# Shaping a nanobody against a CENP-V/GFA domain protein

An arginine stands on one strand of our site, offering a positive charge and a long side chain to lie against. It belongs to our target, a CENP-V/GFA domain-containing protein from Burkholderiales. All structures and binding effects here were computed, and it would take experiments to confirm them.

Target sequence: MSGEAPSEEACAWQQGRCHCGAVRFEFVLASHKGVSCNCSYCVRKAALHHRVPAGNFRLLMGAEQLSSYRFGTMRARHFFCRTCGIHTHCHPRSAPGEVNVNLHCVDALQDVHIELSLHDGRGWAAVP

Starting nanobody: EVQLVESGGGLVQAGGSLRLSCVASGIILEDYYMAWYRQPPGNERDWVATIAGSTTNYADSVKGRFTVSRDNAKNTLYLQMNSLEPEDTATYYCWDMPDLIWGQGTLVTVSS

Structure prediction before any mutation:
């Protein structure tokens, strides 16, 4: 059993950004865990997802620089910077009131061990 | 067609209060992520506050003075602004993250 969950005292707001810096956000890091999804879209975007309640996410800058992508059932919304293309977050299909943050956008986590797990999304609706 | 329409802006003296409204049509606001931003003259749009479900968050510069709330029956988002300062002068926008929709903005001017 590796990695302790952060205590309430350790649950501080973490900062994230796209590559060019135009989109900046904060979120509450709930644990040192990330999820990779192998659905047709997720394998191409190469994101490391960390799910938080939507109230634990705030977009500080660059809301007008975001673009979105939806496919299949059109319930999941994937957001990315329209300038540099970096995926920052999404509203996941299974929990639309939550936000999946891309942990690769968080500079402070570059040297931190993140426990990885796989979500098998290959059974989802085909690309339109 | 999805629209967000802000109102309630105006001229107010420092120390005063205003309540901004953002009425949505073509979408149901309910528990979705909504936010207020402001654009001071000649500057970029800055985040002010968010509401997602019952959870609210505020920029440090407005914390304790501004309150965001939502009336689902009226499909309306509110921003109550108290103890206004000249630095709060800006065009205020509401924003719907799921659909990336902005309102047209309402101007707030705080005179000293």
């Amino acid at each position: 059993m590796s990695g302790e969950a952060p205590s309430e005292e350790a649950c501080a707001w973490q900062q994230g950004r796209c590559h060019c810096g135009a989109v900046r956000f904060e979120f509450v890091l709930a644990s040192h865990k990330g999820v990779s999804c192998n659905c047709s879209y997720c394998v191409r975007k190469a994101a490391l997802h960390h799910r938080v309640p939507a109230g634990n996410f705030r977009l500080l800058m660059g809301a007008e620089q975001l673009s979105s992508y939806r496919f299949g059932t059109m319930r999941a919304r994937h957001f990315f910077c329209r300038t540099c293309g970096i995926h920052t977050h999404c509203h996941p299909r299974s929990a639309p009131g939550e936000v999946n943050v891309n942990l690769h956008c968080v500079d402070a986590l570059q040297d931190v061990h993140i426990e990885l797990s796989l979500h098998d999304g290959r059974g989802w609706a085909a690309v339109p | 067609e999805v629209q967000l329409v802000e109102s309630g802006g105006g001229l107010v003296q420092a120390g005063g209060s205003l309540r901004l409204s953002c009425v949505a049509s073509g979408i149901i606001l309910e528990d979705y992520y909504m936010a207020w931003y402001r654009q001071p003259p000649g500057n970029e749009r800055d985040w002010v506050a968010t509401i997602a479900g019952s959870t609210t968050n505020y920029a440090d510069s407005v914390k304790g003075r501004f309150t965001v709330s939502r009336d689902n029956a009226k499909n309306t988002l509110y921003l109550q602004m108290n103890s206004l300062e000249p630095e709060d002068t800006a065009t205020y926008y509401c924003w719907d993250m799921p659909d990336l929709i902005w309102g047209q903005g309402t101007l707030v001017t705080v005179s000293s």

Residues are numbered sequentially along each chain, not by an antibody scheme. That arginine was the target's Arg77, which met the binder's CDR3. The binder's CDR1 and CDR2 faced the target's stretch from Ala54 to Leu59, and its framework reached the helical Ala63 and Glu64. Each variant was compared with the baseline, the best design so far, initially this starting sequence.

## I28L and L100N

With I28L and L100N, predicted affinity was much lower, and no reliable pose emerged. The binder's Ile28, in CDR1, had made no lasting contact, but its Leu100, in CDR3, had rested against the target's Leu66, Ser67, Ser68 and Phe79. A polar amide may suit that partly greasy patch poorly.

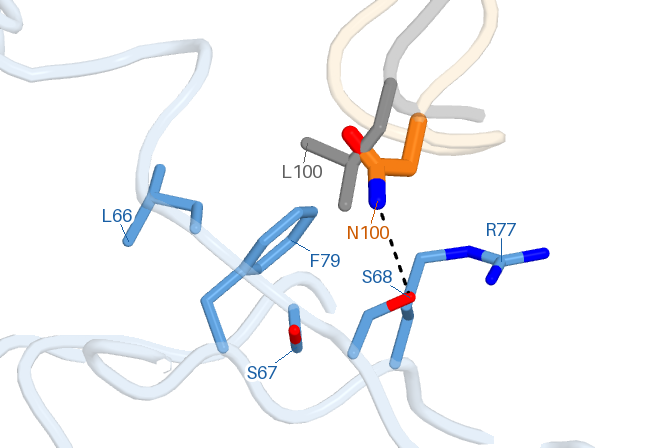
L100N beside the target's Leu66, Ser67, Ser68 and Phe79, with the old side chain gray, the new one orange and target residues blue. Each close-up shows one of several predicted models, with close polar atoms joined by dashes; the description keeps to bonds found in a majority of the models.

## T55D and L100F

T55D with L100F was predicted to bind far worse. The binder's Thr55, in CDR2, had touched the target's Gly55. This variant put a charge there and a bulky ring at binder position 100; with its placement uncertain, we cannot tell which mattered.

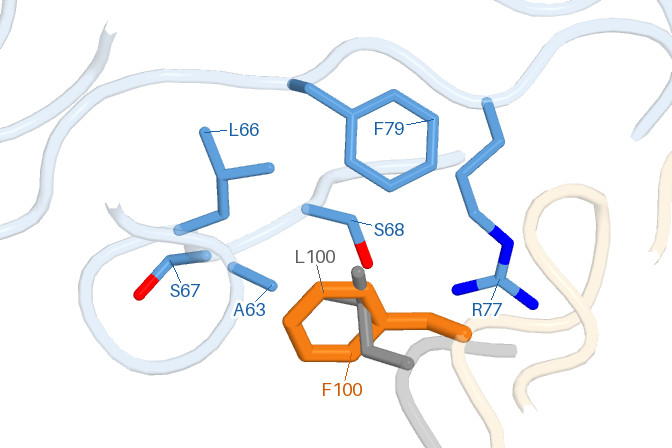
L100F near the target's Leu66, Ser68 and Phe79.

## N57H and W95L

Combining N57H and W95L was predicted to be very harmful, leaving no dependable pose. The binder's Asn57, in CDR2, had touched the target's Trp13 and hydrogen-bonded to its Gly55 backbone. Trp95, in CDR3, had covered the target's Leu59, Ala63 and Leu66, perhaps too broad a surface for leucine.

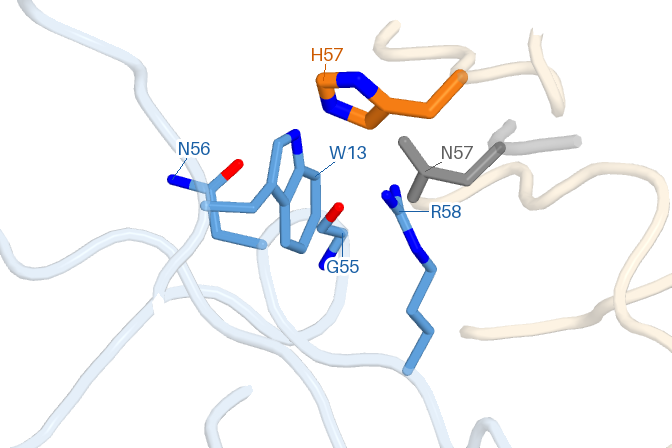
N57H with the target's Trp13, Gly55 and Arg58.

## Y33Q and D99N

Y33Q and D99N lowered predicted affinity sharply. The binder's Tyr33, in CDR1, had lain against the target's Phe57 and hydrogen-bonded to the backbone of Phe57 and Leu59; glutamine kept only the Phe57 bond. In CDR3, Asp99's salt bridge to the target's Arg77 became a neutral hydrogen bond, and Pro98 stopped packing there. A new salt bridge from the binder's Arg45 to the target's Glu64 apparently could not compensate.

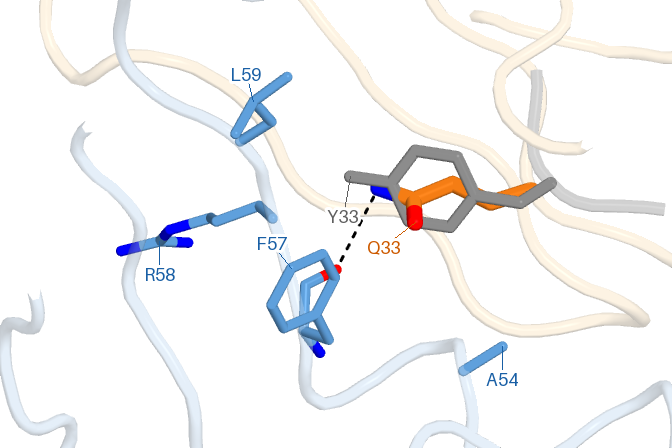
Y33Q beside the target's Phe57 and Leu59.

## T50G and L100I

The variant carrying T50G and L100I was predicted to bind much worse and had no settled pose. The binder's Thr50, in CDR2, had only grazed the target's Phe57 and Arg58. Glycine may have loosened the binder there, or isoleucine's earlier branching may have fitted Leu100's place badly.

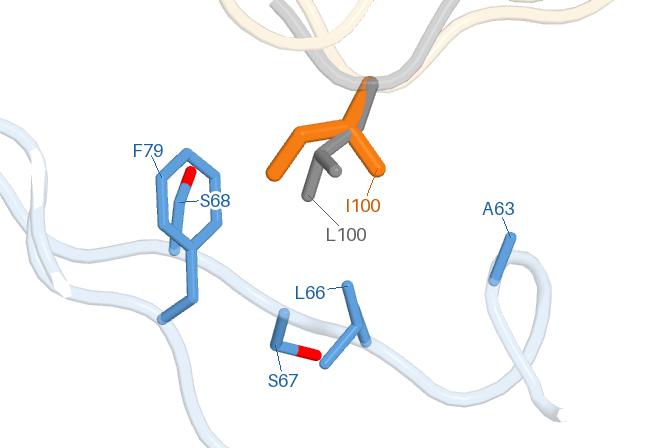
L100I, laid onto the earlier pose, near the target's Leu66 and Phe79.

## Y33A and N57Y

Predicted affinity fell steeply with Y33A and N57Y. Alanine removed the ring and hydroxyl that had engaged the target's Phe57 and Leu59, while tyrosine brought bulk beside its Gly55. No trustworthy pose remained to separate these effects.

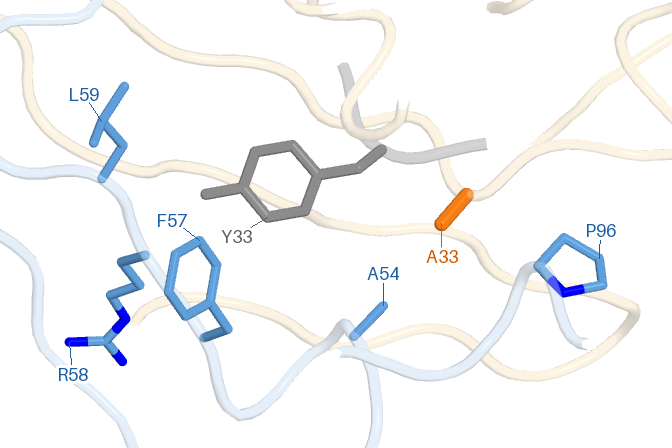
Y33A near the target's Ala54, Phe57 and Leu59.

## P98F and L100I

P98F together with L100I was predicted to be strongly harmful, and the pose became uncertain. The binder's Pro98 had nestled against the target's Arg77 and hydrogen-bonded to it through its own backbone. Because proline restricts backbone shape, replacing it may have disturbed CDR3 as a whole.

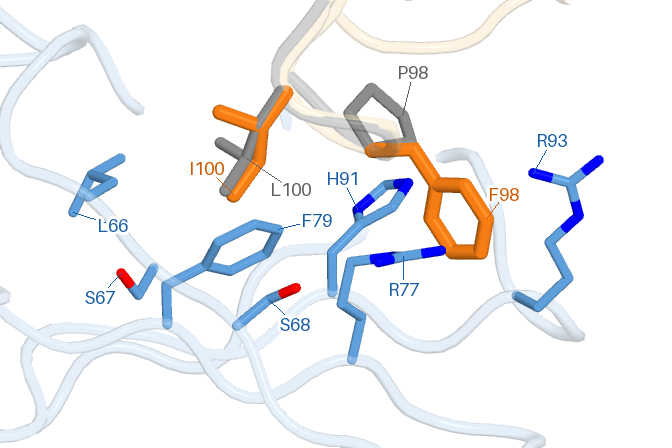
P98F and L100I with the target's Leu66, Arg77, Phe79 and His91.

## Y33F and D99G

For Y33F with D99G, predicted affinity was far lower, with no convincing pose. The binder gave up both the hydroxyl that had reached the target's backbone and the carboxylate that had paired with its Arg77. Either loss could have contributed.

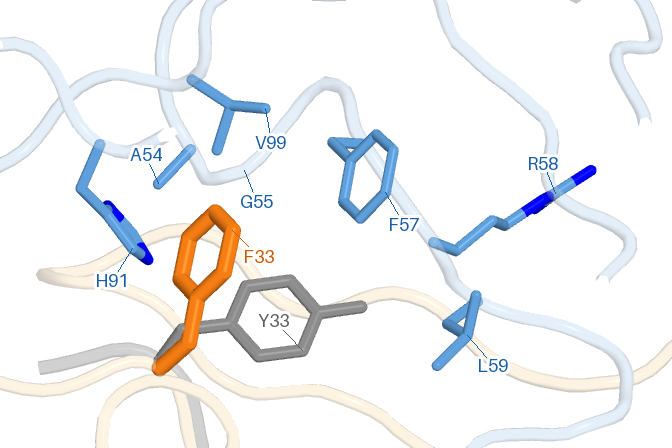
Y33F, laid onto the earlier pose, by the target's Phe57 and Leu59.

## Y58R and P98T

Y58R and P98T were predicted to make binding much worse. The binder's Tyr58, in CDR2, had brushed the target's Arg58; its replacement found no regular partner. Thr98 still touched the target's Arg77, but without the backbone hydrogen bond. The pose shifted: the binder's Thr50 met the target's Gly55, while Tyr33 and Tyr37 lost contacts along the target's Phe57, Leu59 and Ala63.

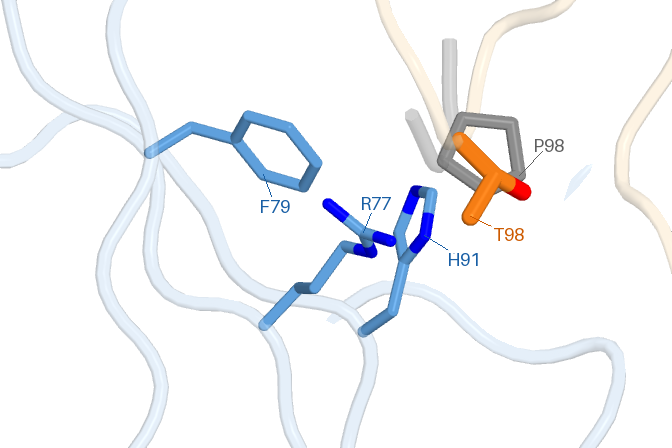
P98T beside the target's Arg77, Phe79 and His91.

## Y33W and L100F

Together, Y33W and L100F were predicted to be very harmful. Both enlarged binder side chains already in contact, Tyr33 with the target's Phe57 and Leu100 with its Leu66 and Phe79. Crowding was plausible, but the pose was too uncertain to show it.

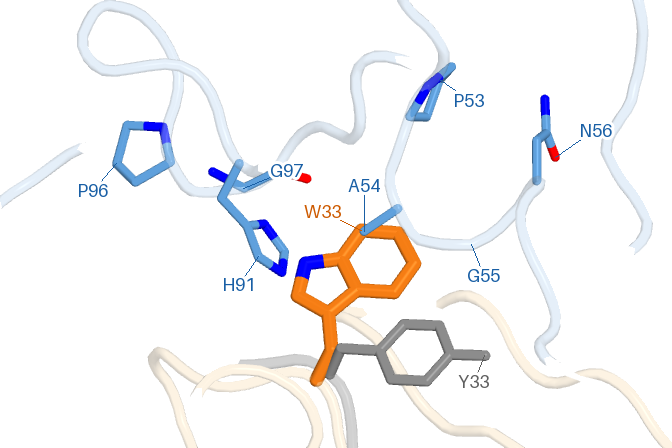
Y33W, laid onto the earlier pose, near the target's Ala54, His91 and Pro96.

## P98E and L100N

Predicted affinity was much lower with P98E and L100N, and no clear pose formed. Glutamate might seem a natural partner for the target's Arg77, but it cost CDR3 its proline just as asparagine removed the hydrophobic side chain facing the target's Phe79.

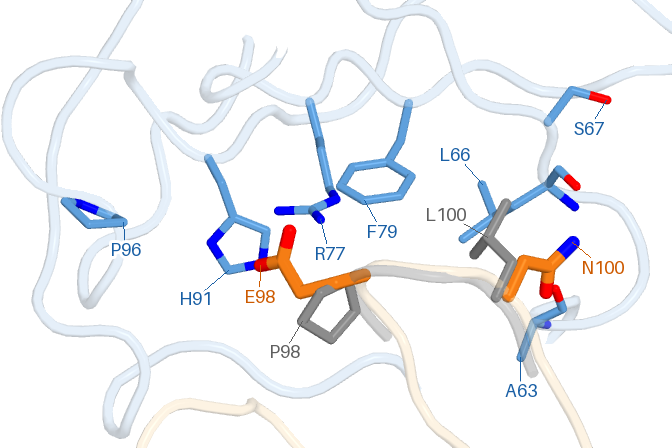
P98E and L100N, laid onto the earlier pose, with the target's Leu66, Arg77 and Phe79.

## N57I and P98T

The N57I and P98T variant was predicted to bind far worse, without a credible pose. Isoleucine has no polar side chain to offer the target's Gly55 backbone, and threonine may have held the loop less well against the target's Arg77.

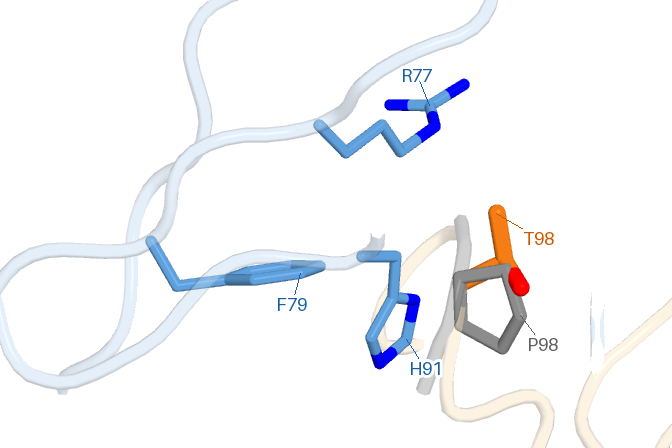
P98T with the target's Arg77, Phe79 and His91.

## Y33F and T50Q

Y33F with T50Q was predicted to bind worse. The binder's Phe33 touched the target's Ala54, Phe57 and His91 but lacked tyrosine's hydrogen bonds. Gln50 bonded to the target's Phe57 backbone and leaned on its Arg58, perhaps a partial replacement. Meanwhile, the binder's Asn57 and Met97 left the target's Trp13 and His91, respectively. The starting design remained the baseline.

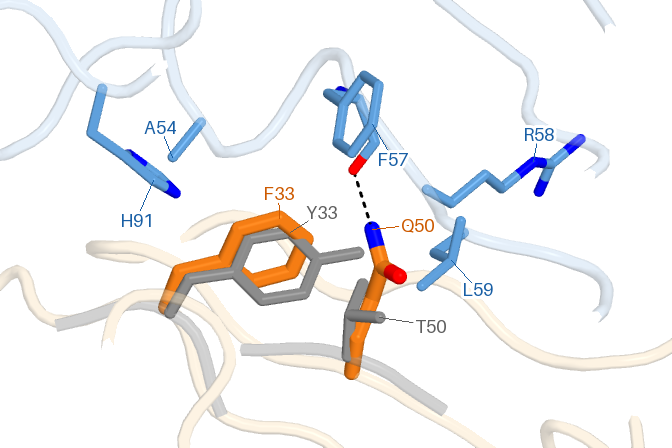
Y33F and T50Q by the target's Ala54, Phe57, Arg58 and His91.

## Y33N and P98E

Y33N and P98E brought a large drop in predicted affinity and left the pose unresolved. Asparagine was probably too short to reproduce tyrosine's bonds to the target's Phe57 and Leu59, and the proline beside the target's Arg77 was gone too.

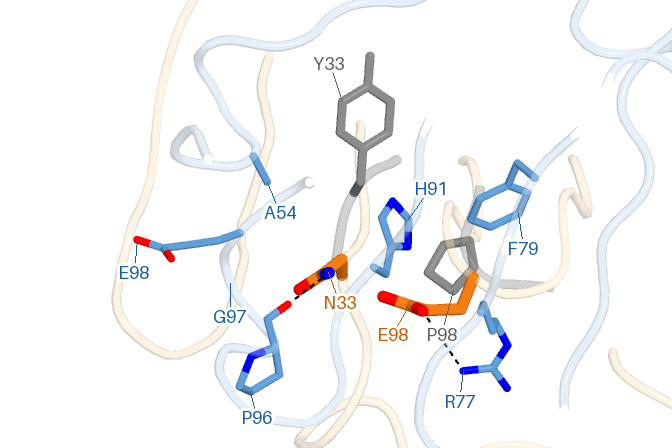
Y33N and P98E near the target's Ala54, Arg77 and His91.

## Y33N and L100H

Pairing Y33N with L100H was predicted to be severely harmful, with no reliable placement. Both changes put more polar side chains where the binder had met hydrophobic ones, including the target's Phe57 and Phe79, which may explain the loss.

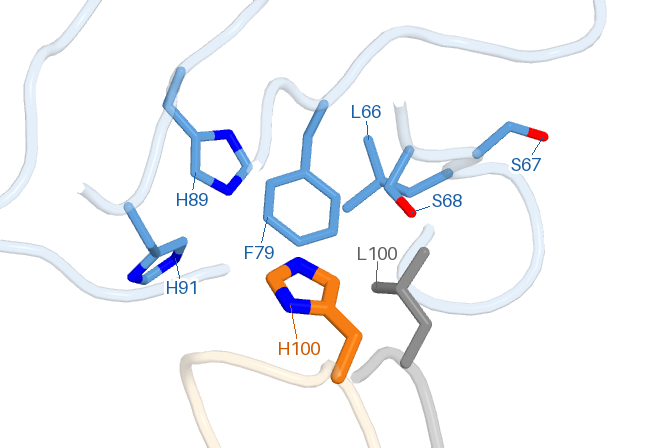
L100H beside the target's Leu66, Ser68 and Phe79.

## Y33I and A52F

With Y33I and A52F, predicted affinity was higher, and this became the baseline. The binder's Ile33 gave up tyrosine's hydrogen bonds and settled against the target's Ala54 and Gly97. In CDR2, Ala52 had touched the target's Ala54, whereas Phe52 reached its Pro96 and Gly97. Proline and glycine offer good surfaces for a ring, so the pair may have traded polar bonds for a snug nonpolar fit, though neither change was tested alone.

Elsewhere, the binder's Arg45 formed a salt bridge with the target's Glu64, and Asn57 hydrogen-bonded to the target's Arg58. Contacts with the target's Trp13, and from the binder's Thr55 and Trp95 to the target's Gly55 and Leu66, faded.

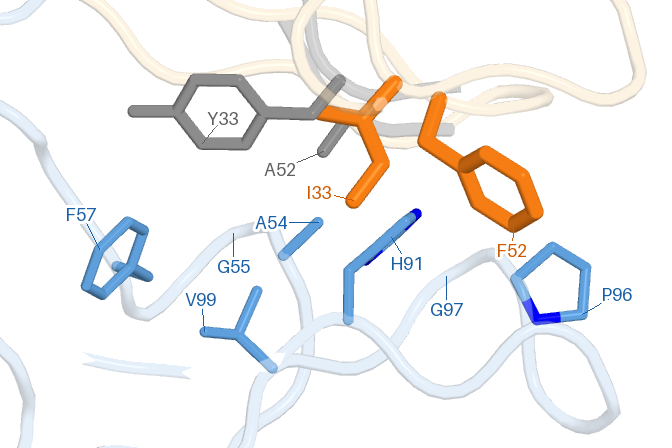
Y33I and A52F with the target's Ala54, Pro96 and Gly97.

## Y32R and Y58F

Y32R and Y58F were predicted to be helpful, and both joined the baseline. The binder's Tyr32, in CDR1, had skimmed the target's Arg93; Arg32 sat near the target's Arg77, an unpromising meeting of like charges. Phe58, like tyrosine before it, hardly touched the target's Arg58. These contacts did not explain the gain, although the binder's Glu44 now met the target's Met61 and Trp95 regained the target's Leu66.

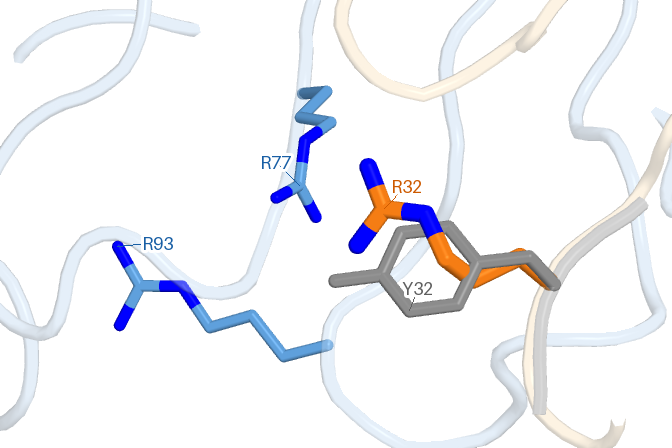
Y32R near the target's Arg77 and Arg93.

## I33F and F52K

The I33F and F52K variant was predicted to bind much worse and lost its defined pose. In the baseline, the binder's Ile33 and Phe52 had covered the target's Ala54, His91, Pro96 and Gly97. A larger ring and a flexible, charged lysine probably matched that surface less well.

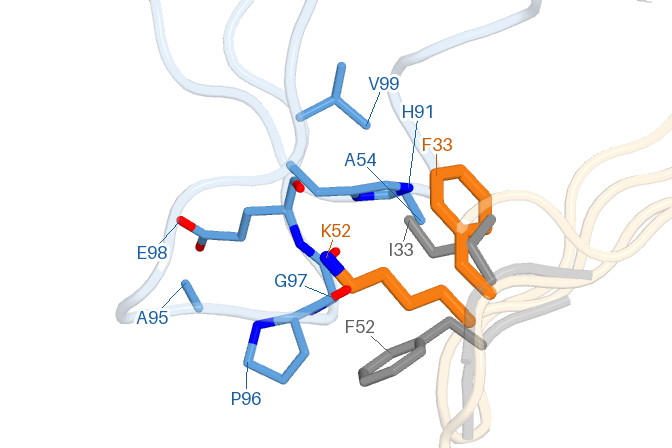
I33F and F52K, laid onto the earlier pose, by the target's Ala54, His91, Pro96 and Gly97.

## T55V and N57D

T55V and N57D raised predicted affinity and were kept. The binder's Val55, like threonine, only brushed the target's Gly55. Asn57 had touched and hydrogen-bonded to both the target's Gly55 and Arg58; Asp57 instead formed a salt bridge with Arg58. That charge pairing was the likelier source of the gain, though valine's share was not isolated.

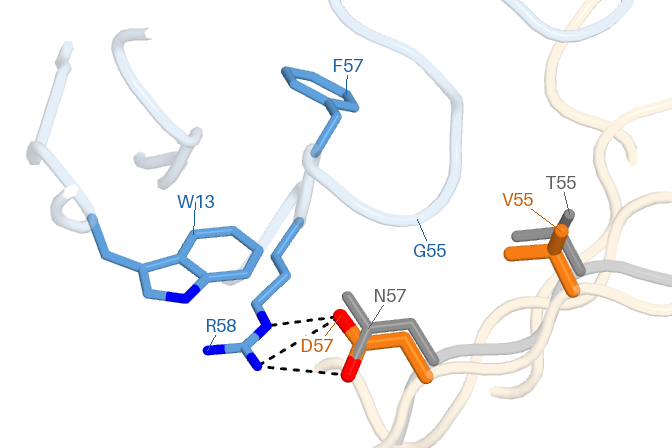
T55V and N57D with the target's Gly55 and Arg58.

## The resulting design

That last variant was the best overall, carrying Y32R, Y33I, A52F, T55V, N57D and Y58F. It was predicted to bind far better than the start, with a confidently modelled interface.

Final nanobody: EVQLVESGGGLVQAGGSLRLSCVASGIILEDRIMAWYRQPPGNERDWVATIFGSVTDFADSVKGRFTVSRDNAKNTLYLQMNSLEPEDTATYYCWDMPDLIWGQGTLVTVSS

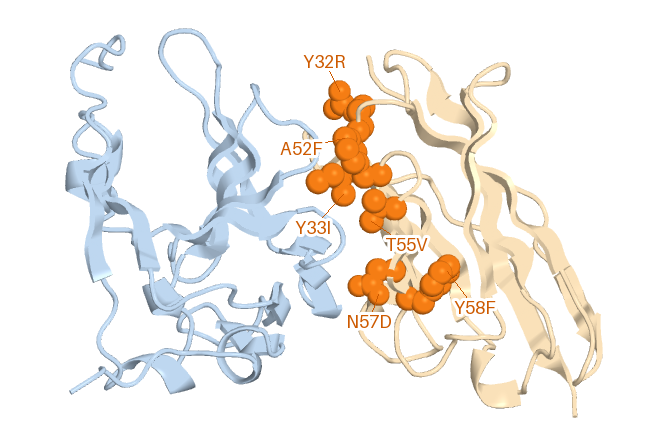
The final complex, target pale blue and binder pale orange, with side chains that differ from the start as orange spheres.

## What this target wants

The predictions favor acidic partners for the target's arginines: the binder's Asp57 for Arg58, and Asp99 for Arg77, with Pro98 alongside. They favor a branched hydrophobic residue at binder position 33 together with an aromatic ring at 52, covering the target's Ala54, His91, Pro96 and Gly97.

They also favor keeping the binder's Leu100 against the target's Leu66 and Phe79, and Trp95 against its Leu59 and Ala63. The binder's Tyr37, Trp47, Met97 and Trp102 supplied further contacts but were never varied. Arg32 and Phe58 came with a predicted gain, for no clear reason.

The predictions argue against replacing the binder's Trp95, Pro98, Asp99 or Leu100, against small or polar residues at 33, and against trading the Ile33 and Phe52 pair for phenylalanine and lysine. Since every variant carried two changes, these preferences are firmer for the combinations than for any single residue.